# Shaping an antibody Fv against SdhE

The target was the FAD assembly factor SdhE from Gammaproteobacteria: MRELDRLLERWLEQGWRASPTDEREAFLRLLDSEDDRLWKWFLGHERSDDPQVDALVQRIRSLPH

The starting antibody Fv was: VH: QVQLVQSGAEVKKPGASVKVSCKASGYTSILVQINWMRQAPGQGLEWMGWILFATGVTKYADKFQGRVTFTLDTSISTAYMELSRLRSDDTAVYYCARRVLFSPPYFAYWGQGTLVTVSS VL: DVVMTQSPLSLPVTLGQPASISCRSSQSLLDSKGNNYLHWYLQKPGQSPQLLIYKASNRFSGVPDRFSGSGSGTDFTLKISRVEAEDVGVYYCMQSFETPRTFGQGTKLEIK

Folding the sequences together gives this model.
């Protein structure tokens, strides 16, 4: 999953430090999810049932290449 | 080849602190999350929390909040677990286990364990 | 916290005979997409836990096909079709459905 690795790494480099508290808490919950579920979310095959996690996933997926 | 190598056994007195290291060799991604578990003698496994290499962000199980601290030295690919104000019931083998984001399955690779003995 | 309950806690078995270990969770581990977040580990004497089965029924790479997992929701079973000497150790179930991750008490398998 090298494309997904790069996408998340880019957000961690560019967006993470400036993230508001609710987004940082959503990130903690995202990191608690099983990896195959994360993978499907970031590929767009599934959506998280947690609205804040879903919003974060969609924001990360929308970052420029 | 991914390996997790932990520091050696420790003997501590009640009230002291212990710091256990976990070196993750053969891996270069910042997406590594190191999880910590412990196992008291004759008992099962207990999850303590995790640290993400990319950011140093931590999550602690509520039971350990306030006594445990996870840290990193990314220059040597090493995570640390420090447990303070030790009690005799903290006697356990402490394990680190690797999770790589997007890389199932969960907790496939574990360190060899570090025995921490707390005795008067 | 999700409580994981294993039975039996002690399992003496004759070589070549089948073995079966039960794990029950205090709440369903089945998500809306049909995944069961229940995993099985073996801790051989003096070793770290090693993964056997993930998501209830998937054998991890290198695990012999005599190991199988089944079940859904709150009730799960690990089966060994023919016990071998290297199967000795303590078996744990673990849930990853929610935080904190929790383990069963363990089932000690011994050759009688």
């Amino acid at each position: 999953m090298r494309e997904l690795d790069r996408l998340l790494e880019r957000w961690l480099e560019q967006g993470w430090r400036a993230s508001p508290t609710d987004e940082r808490e959503a990130f903690l919950r995202l990191l608690d999810s099983e990896d195959d579920r994360l993978w499907k979310w970031f590929l767009g095959h599934e959506r998280s049932d947690d609205p804040q996690v879903d919003a974060l996933v969609q924001r990360i997926r929308s970052l420029p290449h | 080849q991914v390996q997790l190598v932990q520091s050696g056994a420790e003997v501590k007195k009640p009230g002291a602190s212990v710091k256990v290291s976990c070196k993750a060799s053969g891996y270069t991604s910042i997406l590594v999350q190191i999880n910590w578990m412990r196992q008291a003698p004759g008992q099962g496994l207990e999850w303590m929390g995790w640290i993400l290499f990319a950011t140093g962000v931590t999550k602690y199980a509520d039971k350990f909040q306030g006594r445990v601290t996870f840290t990193l030295d990314t220059s040597i690919s090493t995570a640390y677990m420090e447990l303070s104000r030790l009690r005799s019931d903290d006697t356990a083998v402490y394990y680190c286990a690797r999770r790589v984001l997007f890389s199932p399955p969960y907790f496939a690779y574990w360190g060899q364990g570090t025995l921490v003995t707390v005795s008067s | 916290d999700v409580v994981m309950t294993q039975s039996p806690l002690s399992l003496p078995v004759t070589l070549g005979q089948p073995a079966s270990i039960s794990c029950r969770s205090s709440q369903s581990l089945l998500d809306s997409k049909g995944n069961n977040y229940l995993h099985w580990y073996l801790q051989k004497p003096g070793q770290s836990p090693q993964l056997l089965i993930y998501k209830a029924s998937n054998r991890f790479s290198g695990v012999p096909d005599r190991f199988s997992g089944s079940g859904s929701g709150t009730d799960f079973t690990l089966k060994i079709s023919r016990v071998e000497a290297e199967d000795v150790g303590v078996y744990y179930c673990m849930q990853s459905f929610e935080t904190p991750r929790t383990f069963g008490q363990g089932t000690k398998l011994e050759i009688k």

Binder residues carry the label HC or LC, for heavy or light chain, and are numbered sequentially along each chain. Unlabelled residues belong to SdhE.

The site was mostly helical. It offered hydrophobic side chains, including L8, W16, F27, L31 and L38, beside an acidic stretch made of D32, E34, D35 and D36. Every complex here was modeled, and every outcome was predicted rather than measured.

## The hydrophobic face

The first mutant combined HC L52Y and HC F102G. HC L52 had rested on target F27 and L31, while HC F102 had nestled among L4, D5, L8, L38, W39 and F42, its backbone hydrogen-bonded to D35. The pair was disfavored by the calculation, and the starting design stayed. No reliable pose emerged. Losing the large ring was a plausible cost, but the swaps were not separated.

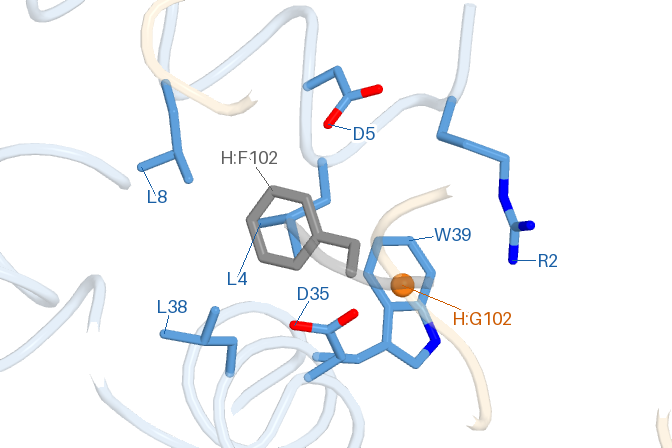
HC F102G near target L4, L8, L38 and W39, with the old side chain gray, the new one orange and target residues blue. Here and below, any dashes link polar atoms that lie close in one sampled model; some don't hold up in repeat predictions, and the text doesn't count them.

Next, HC L52F alone replaced the leucine lying against target F27 and L31. Predicted binding was improved, and this became the best design so far. The phenylalanine kept both contacts and reached L12, probably filling the hydrophobic patch more completely. Elsewhere, HC W50 gained packing against D32, and HC L101 against L38.

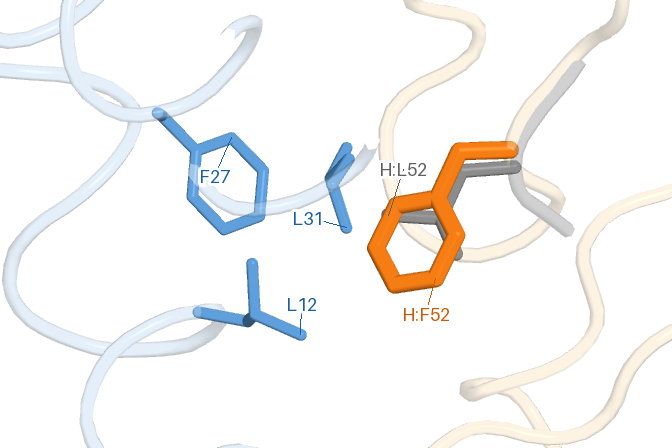
HC L52F beside target L12, F27 and L31.

## The edge of the acidic stretch

HC R99N and HC L101T came together. The arginine had hydrogen-bonded to the backbone of target L31 and S33 and formed a salt bridge with D35; the leucine had touched target L31 and L38. This mutant was far inferior by the score. It could not be placed with confidence, and each swap's share remained unknown.

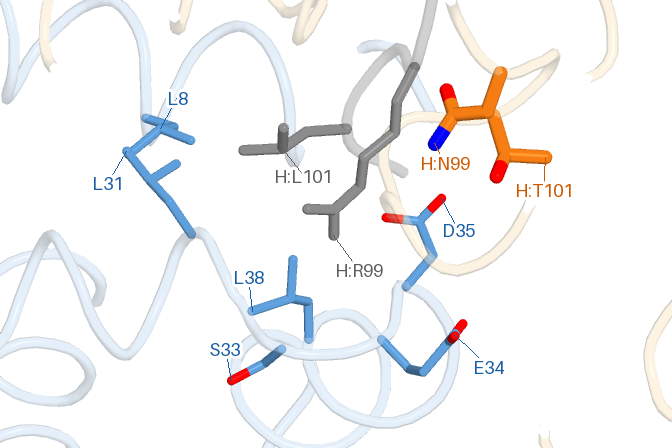
HC R99N and HC L101T, laid onto the earlier pose near target L31, S33, D35 and L38.

HC R99G removed just that arginine, with its links to target L31, S33 and D35. The calculation strongly disfavored it. Although there was no dependable pose to inspect, the result suggested that the arginine was an anchor, offering both charge and hydrogen-bond donors.

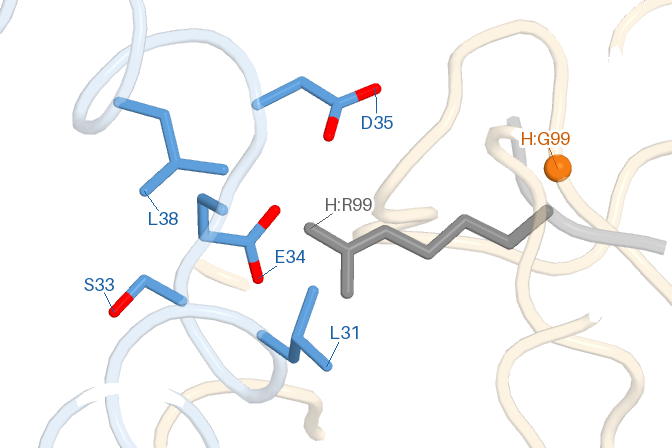
HC R99G near target L31, S33 and D35.

Another mutant paired HC W50N with LC K55S. The tryptophan had covered target L31 and D32, hydrogen-bonding to the latter, and the lysine had made a salt bridge with D36. Predicted binding was greatly reduced, and the pose was uncertain. Both shorter side chains may have fallen short of their acidic partners, though neither was tested alone.

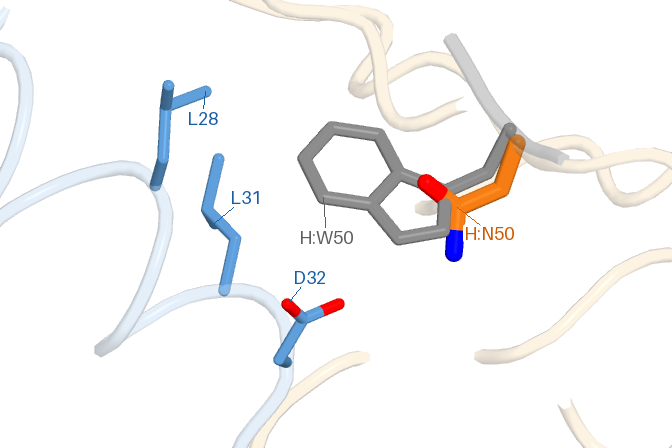
HC W50N, laid onto the earlier pose near target L28, L31 and D32.

## The HC CDR3 loop

HC L101H put histidine where leucine had touched target L31 and L38. It was predicted to be severely deleterious. No trustworthy complex resulted, but a polar ring was presumably a poor match for those leucines.

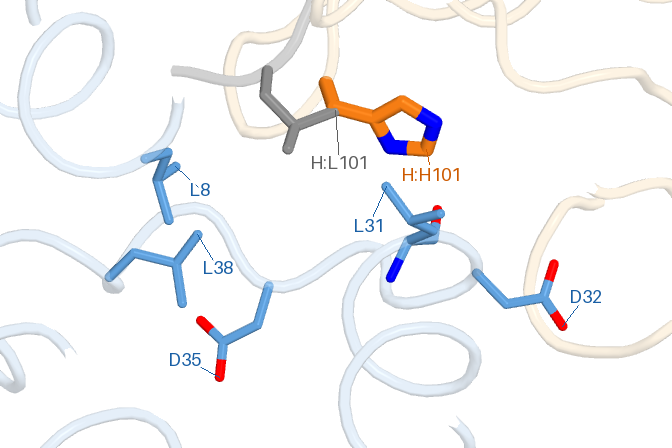
HC L101H near target L8, L31 and L38.

HC F102L replaced the ring seated among L4, L8, L38, W39 and F42. By the score, the mutant was inferior to the best design so far. Leucine kept the backbone hydrogen bond to D35 but lost L8 and F42, suggesting that this pocket needed bulk as well as hydrophobicity.

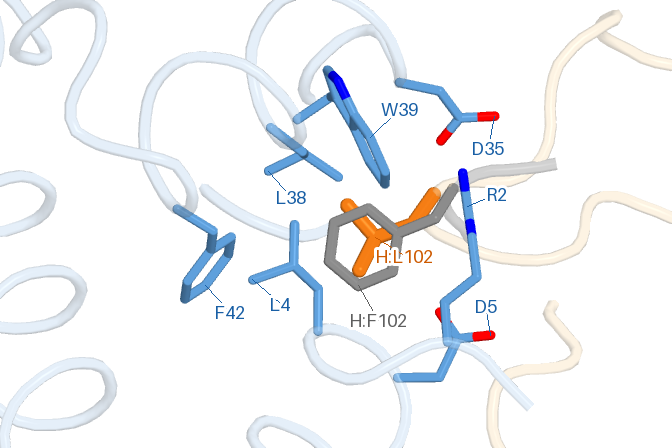
HC F102L among target L4, L38, W39 and F42.

## The light chain over E34

LC Y37L changed a tyrosine that had leaned on E34. Predicted binding was reduced. Leucine still touched E34, so the contacts did not explain the loss.

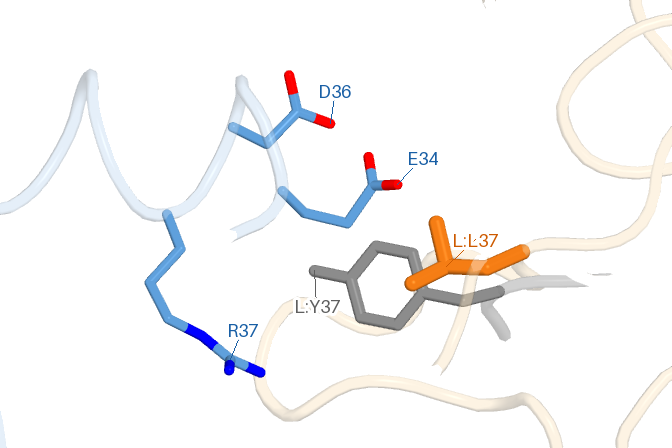
LC Y37L near target E34, D36 and R37.

LC Y37N put a small amide in place of the same tyrosine over E34. The calculation disfavored this swap. The E34 contact survived, but the backbone hydrogen bond from HC F102 to D35 disappeared. Perhaps the broad ring supported the interface in a way that neither smaller residue could.

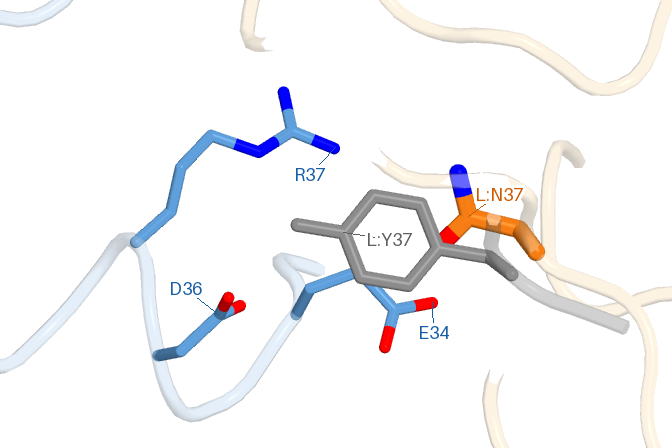
LC Y37N beside target E34, D36 and R37.

## The loops flanking HC CDR3

HC F52Y added a hydroxyl to the ring touching target L12, F27 and L31. It was predicted to be deleterious. Tyrosine retained only target L31, and contacts from HC L31 to E9 and HC L101 to L38 also vanished. The patch seemed to suit a large, wholly nonpolar ring.

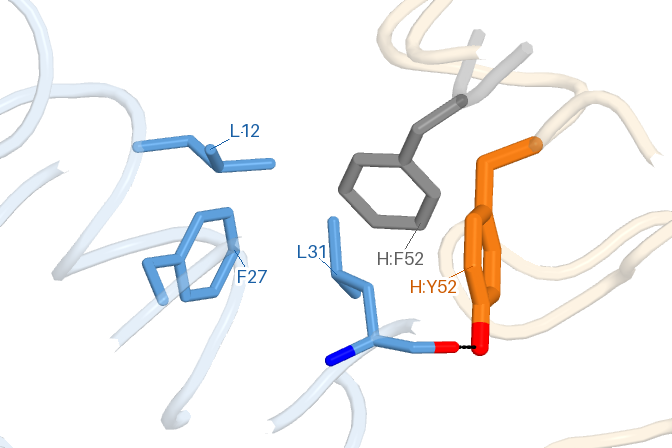
HC F52Y beside target L12, F27 and L31.

LC Y37F arrived with LC R101N. The tyrosine had rested on E34, and the arginine had hydrogen-bonded to the D32 backbone. Together they reduced predicted binding. Phenylalanine touched E34 and R37, whereas asparagine found no lasting partner. The missing bond to D32 may have mattered, but so may the missing hydroxyl.

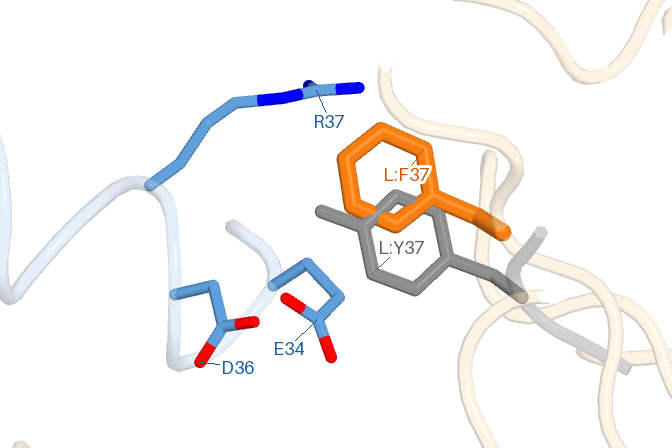
LC Y37F near target E34, D36 and R37.

HC L31Q replaced a leucine lying across D5, L8 and E9. The mutant was inferior by the score. Glutamine still touched D5 and L8 and added a hydrogen bond to the D5 backbone, but lost E9. Apparently the new bond did not repay the loss of nonpolar packing.

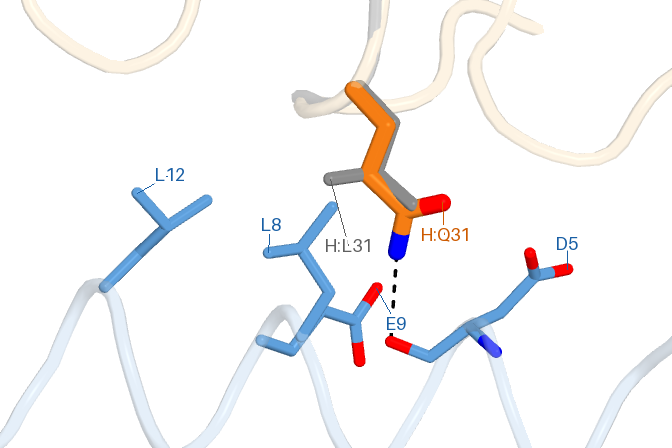
HC L31Q against target D5, L8 and E9.

## Around D32 and D35

HC R99K kept a positive charge where arginine had engaged D35 and the backbone of target L31 and S33. The swap was disfavored by the calculation. Lysine preserved the salt bridge and the S33 bond but missed target L31, and HC F102 lost its bond to D35. Charge probably did only part of the job, with arginine's forked tip supplying the rest.

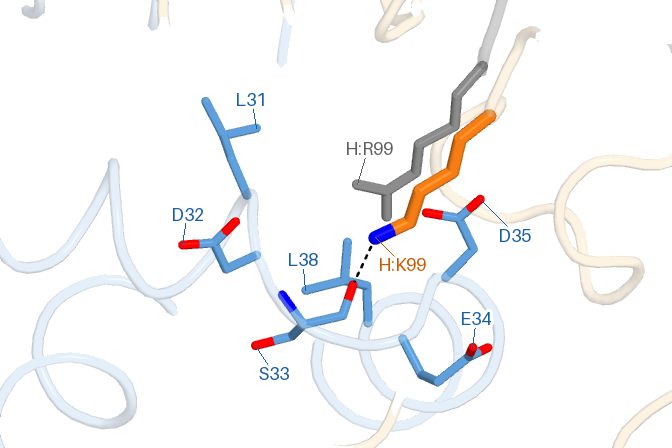
HC R99K near target L31, S33 and D35.

HC V57K and HC R99H changed the valine on W16 and L28 along with that same arginine. Predicted binding was sharply reduced, with no convincing pose. Losing the arginine could have sufficed, although a charge beside hydrophobic residues may have added to the cost.

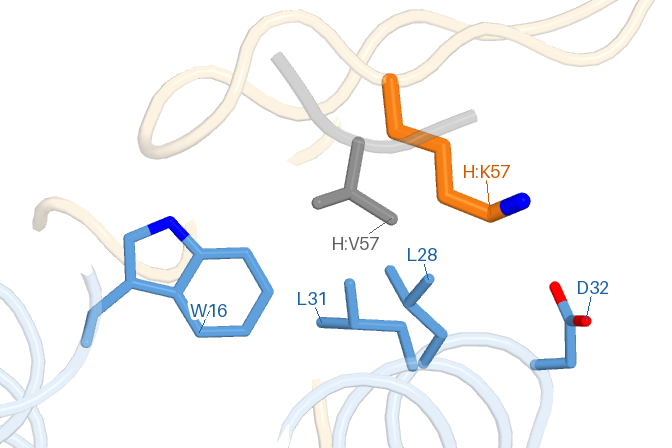
HC V57K near target W16 and L28.

HC F102T with LC R101L replaced both the ring in the L4, L8 and L38 pocket and the arginine bonded to the D32 backbone. The combination was predicted to be highly deleterious, and its placement was unresolved. Threonine was probably too small, and a leucine side chain could donate no hydrogen bond. The best design so far still carried only HC L52F.

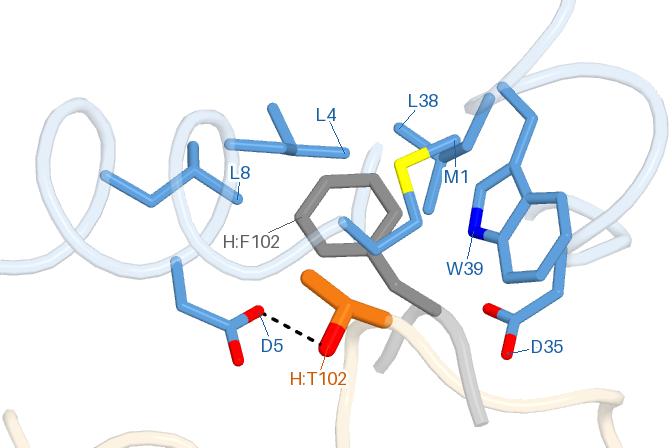
HC F102T among target L4, L8, L38 and W39.

## From E9 across to E46

HC I30T and HC L101I altered an isoleucine resting on E9 and the leucine on target L31 and L38. The calculation favored the pair, and both swaps were carried forward. Threonine hydrogen-bonded to E9, while the new isoleucine kept only target L31. A hydroxyl may have suited the glutamate while HC position 101 stayed aliphatic, but neither swap could be credited alone.

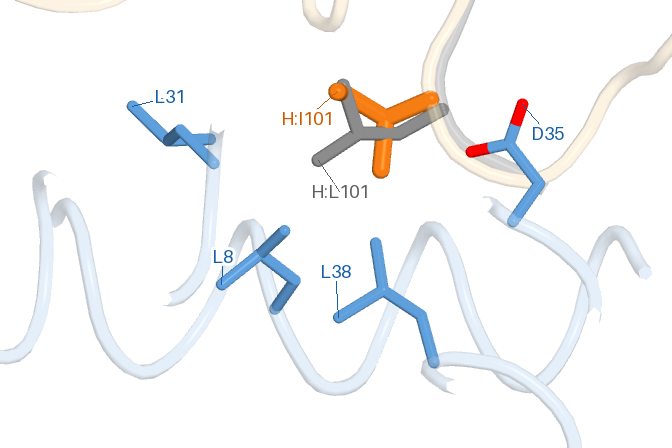
HC L101I near target L8, L31 and L38.

LC D31Y replaced an aspartate that had only grazed R37. It was predicted to be beneficial and was kept. Tyrosine lay against R37 and E46 and hydrogen-bonded to E46, while LC H39 gained a hydrogen bond to E34. Longer reach likely helped, as may the removal of a negative charge near an acidic surface.

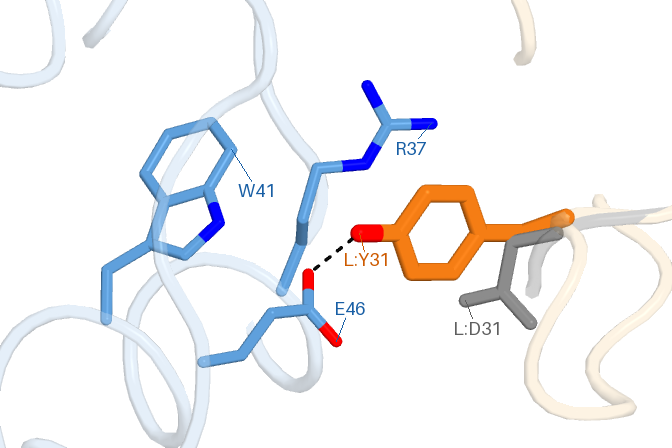
LC D31Y near target R37, W41 and E46.

## The whole interface

The best design overall carried HC I30T, HC L52F, HC L101I and LC D31Y, and was far superior to the start by the score. Its sequence was: VH: QVQLVQSGAEVKKPGASVKVSCKASGYTSTLVQINWMRQAPGQGLEWMGWIFFATGVTKYADKFQGRVTFTLDTSISTAYMELSRLRSDDTAVYYCARRVIFSPPYFAYWGQGTLVTVSS VL: DVVMTQSPLSLPVTLGQPASISCRSSQSLLYSKGNNYLHWYLQKPGQSPQLLIYKASNRFSGVPDRFSGSGSGTDFTLKISRVEAEDVGVYYCMQSFETPRTFGQGTKLEIK

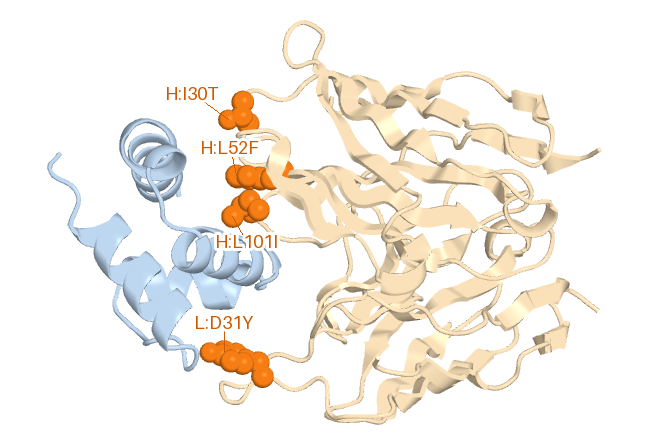
The final complex, with SdhE pale blue, the binder pale orange and side chains that differ from the start as orange spheres.

So what did SdhE want from a binder? On the hydrophobic face, the predictions favored phenylalanine at HC positions 52 and 102, leucine at HC 31 and an aliphatic side chain at HC 101. Along the acidic stretch they favored arginine at HC 99, whose bonds to the target backbone persisted in the final model although its salt bridge did not. Tyrosines were preferred at LC 31 and LC 37, over E34, R37 and E46.

HC W50, HC V57, LC K55 and LC R101 also looked worth keeping, though they were changed only in pairs. The same caution applied to HC T30, whose bond to E9 was absent from the final model.

The predictions argued against shrinking the aromatic anchors, substituting HC R99 even with lysine, or pressing polar groups onto the hydrophobic face.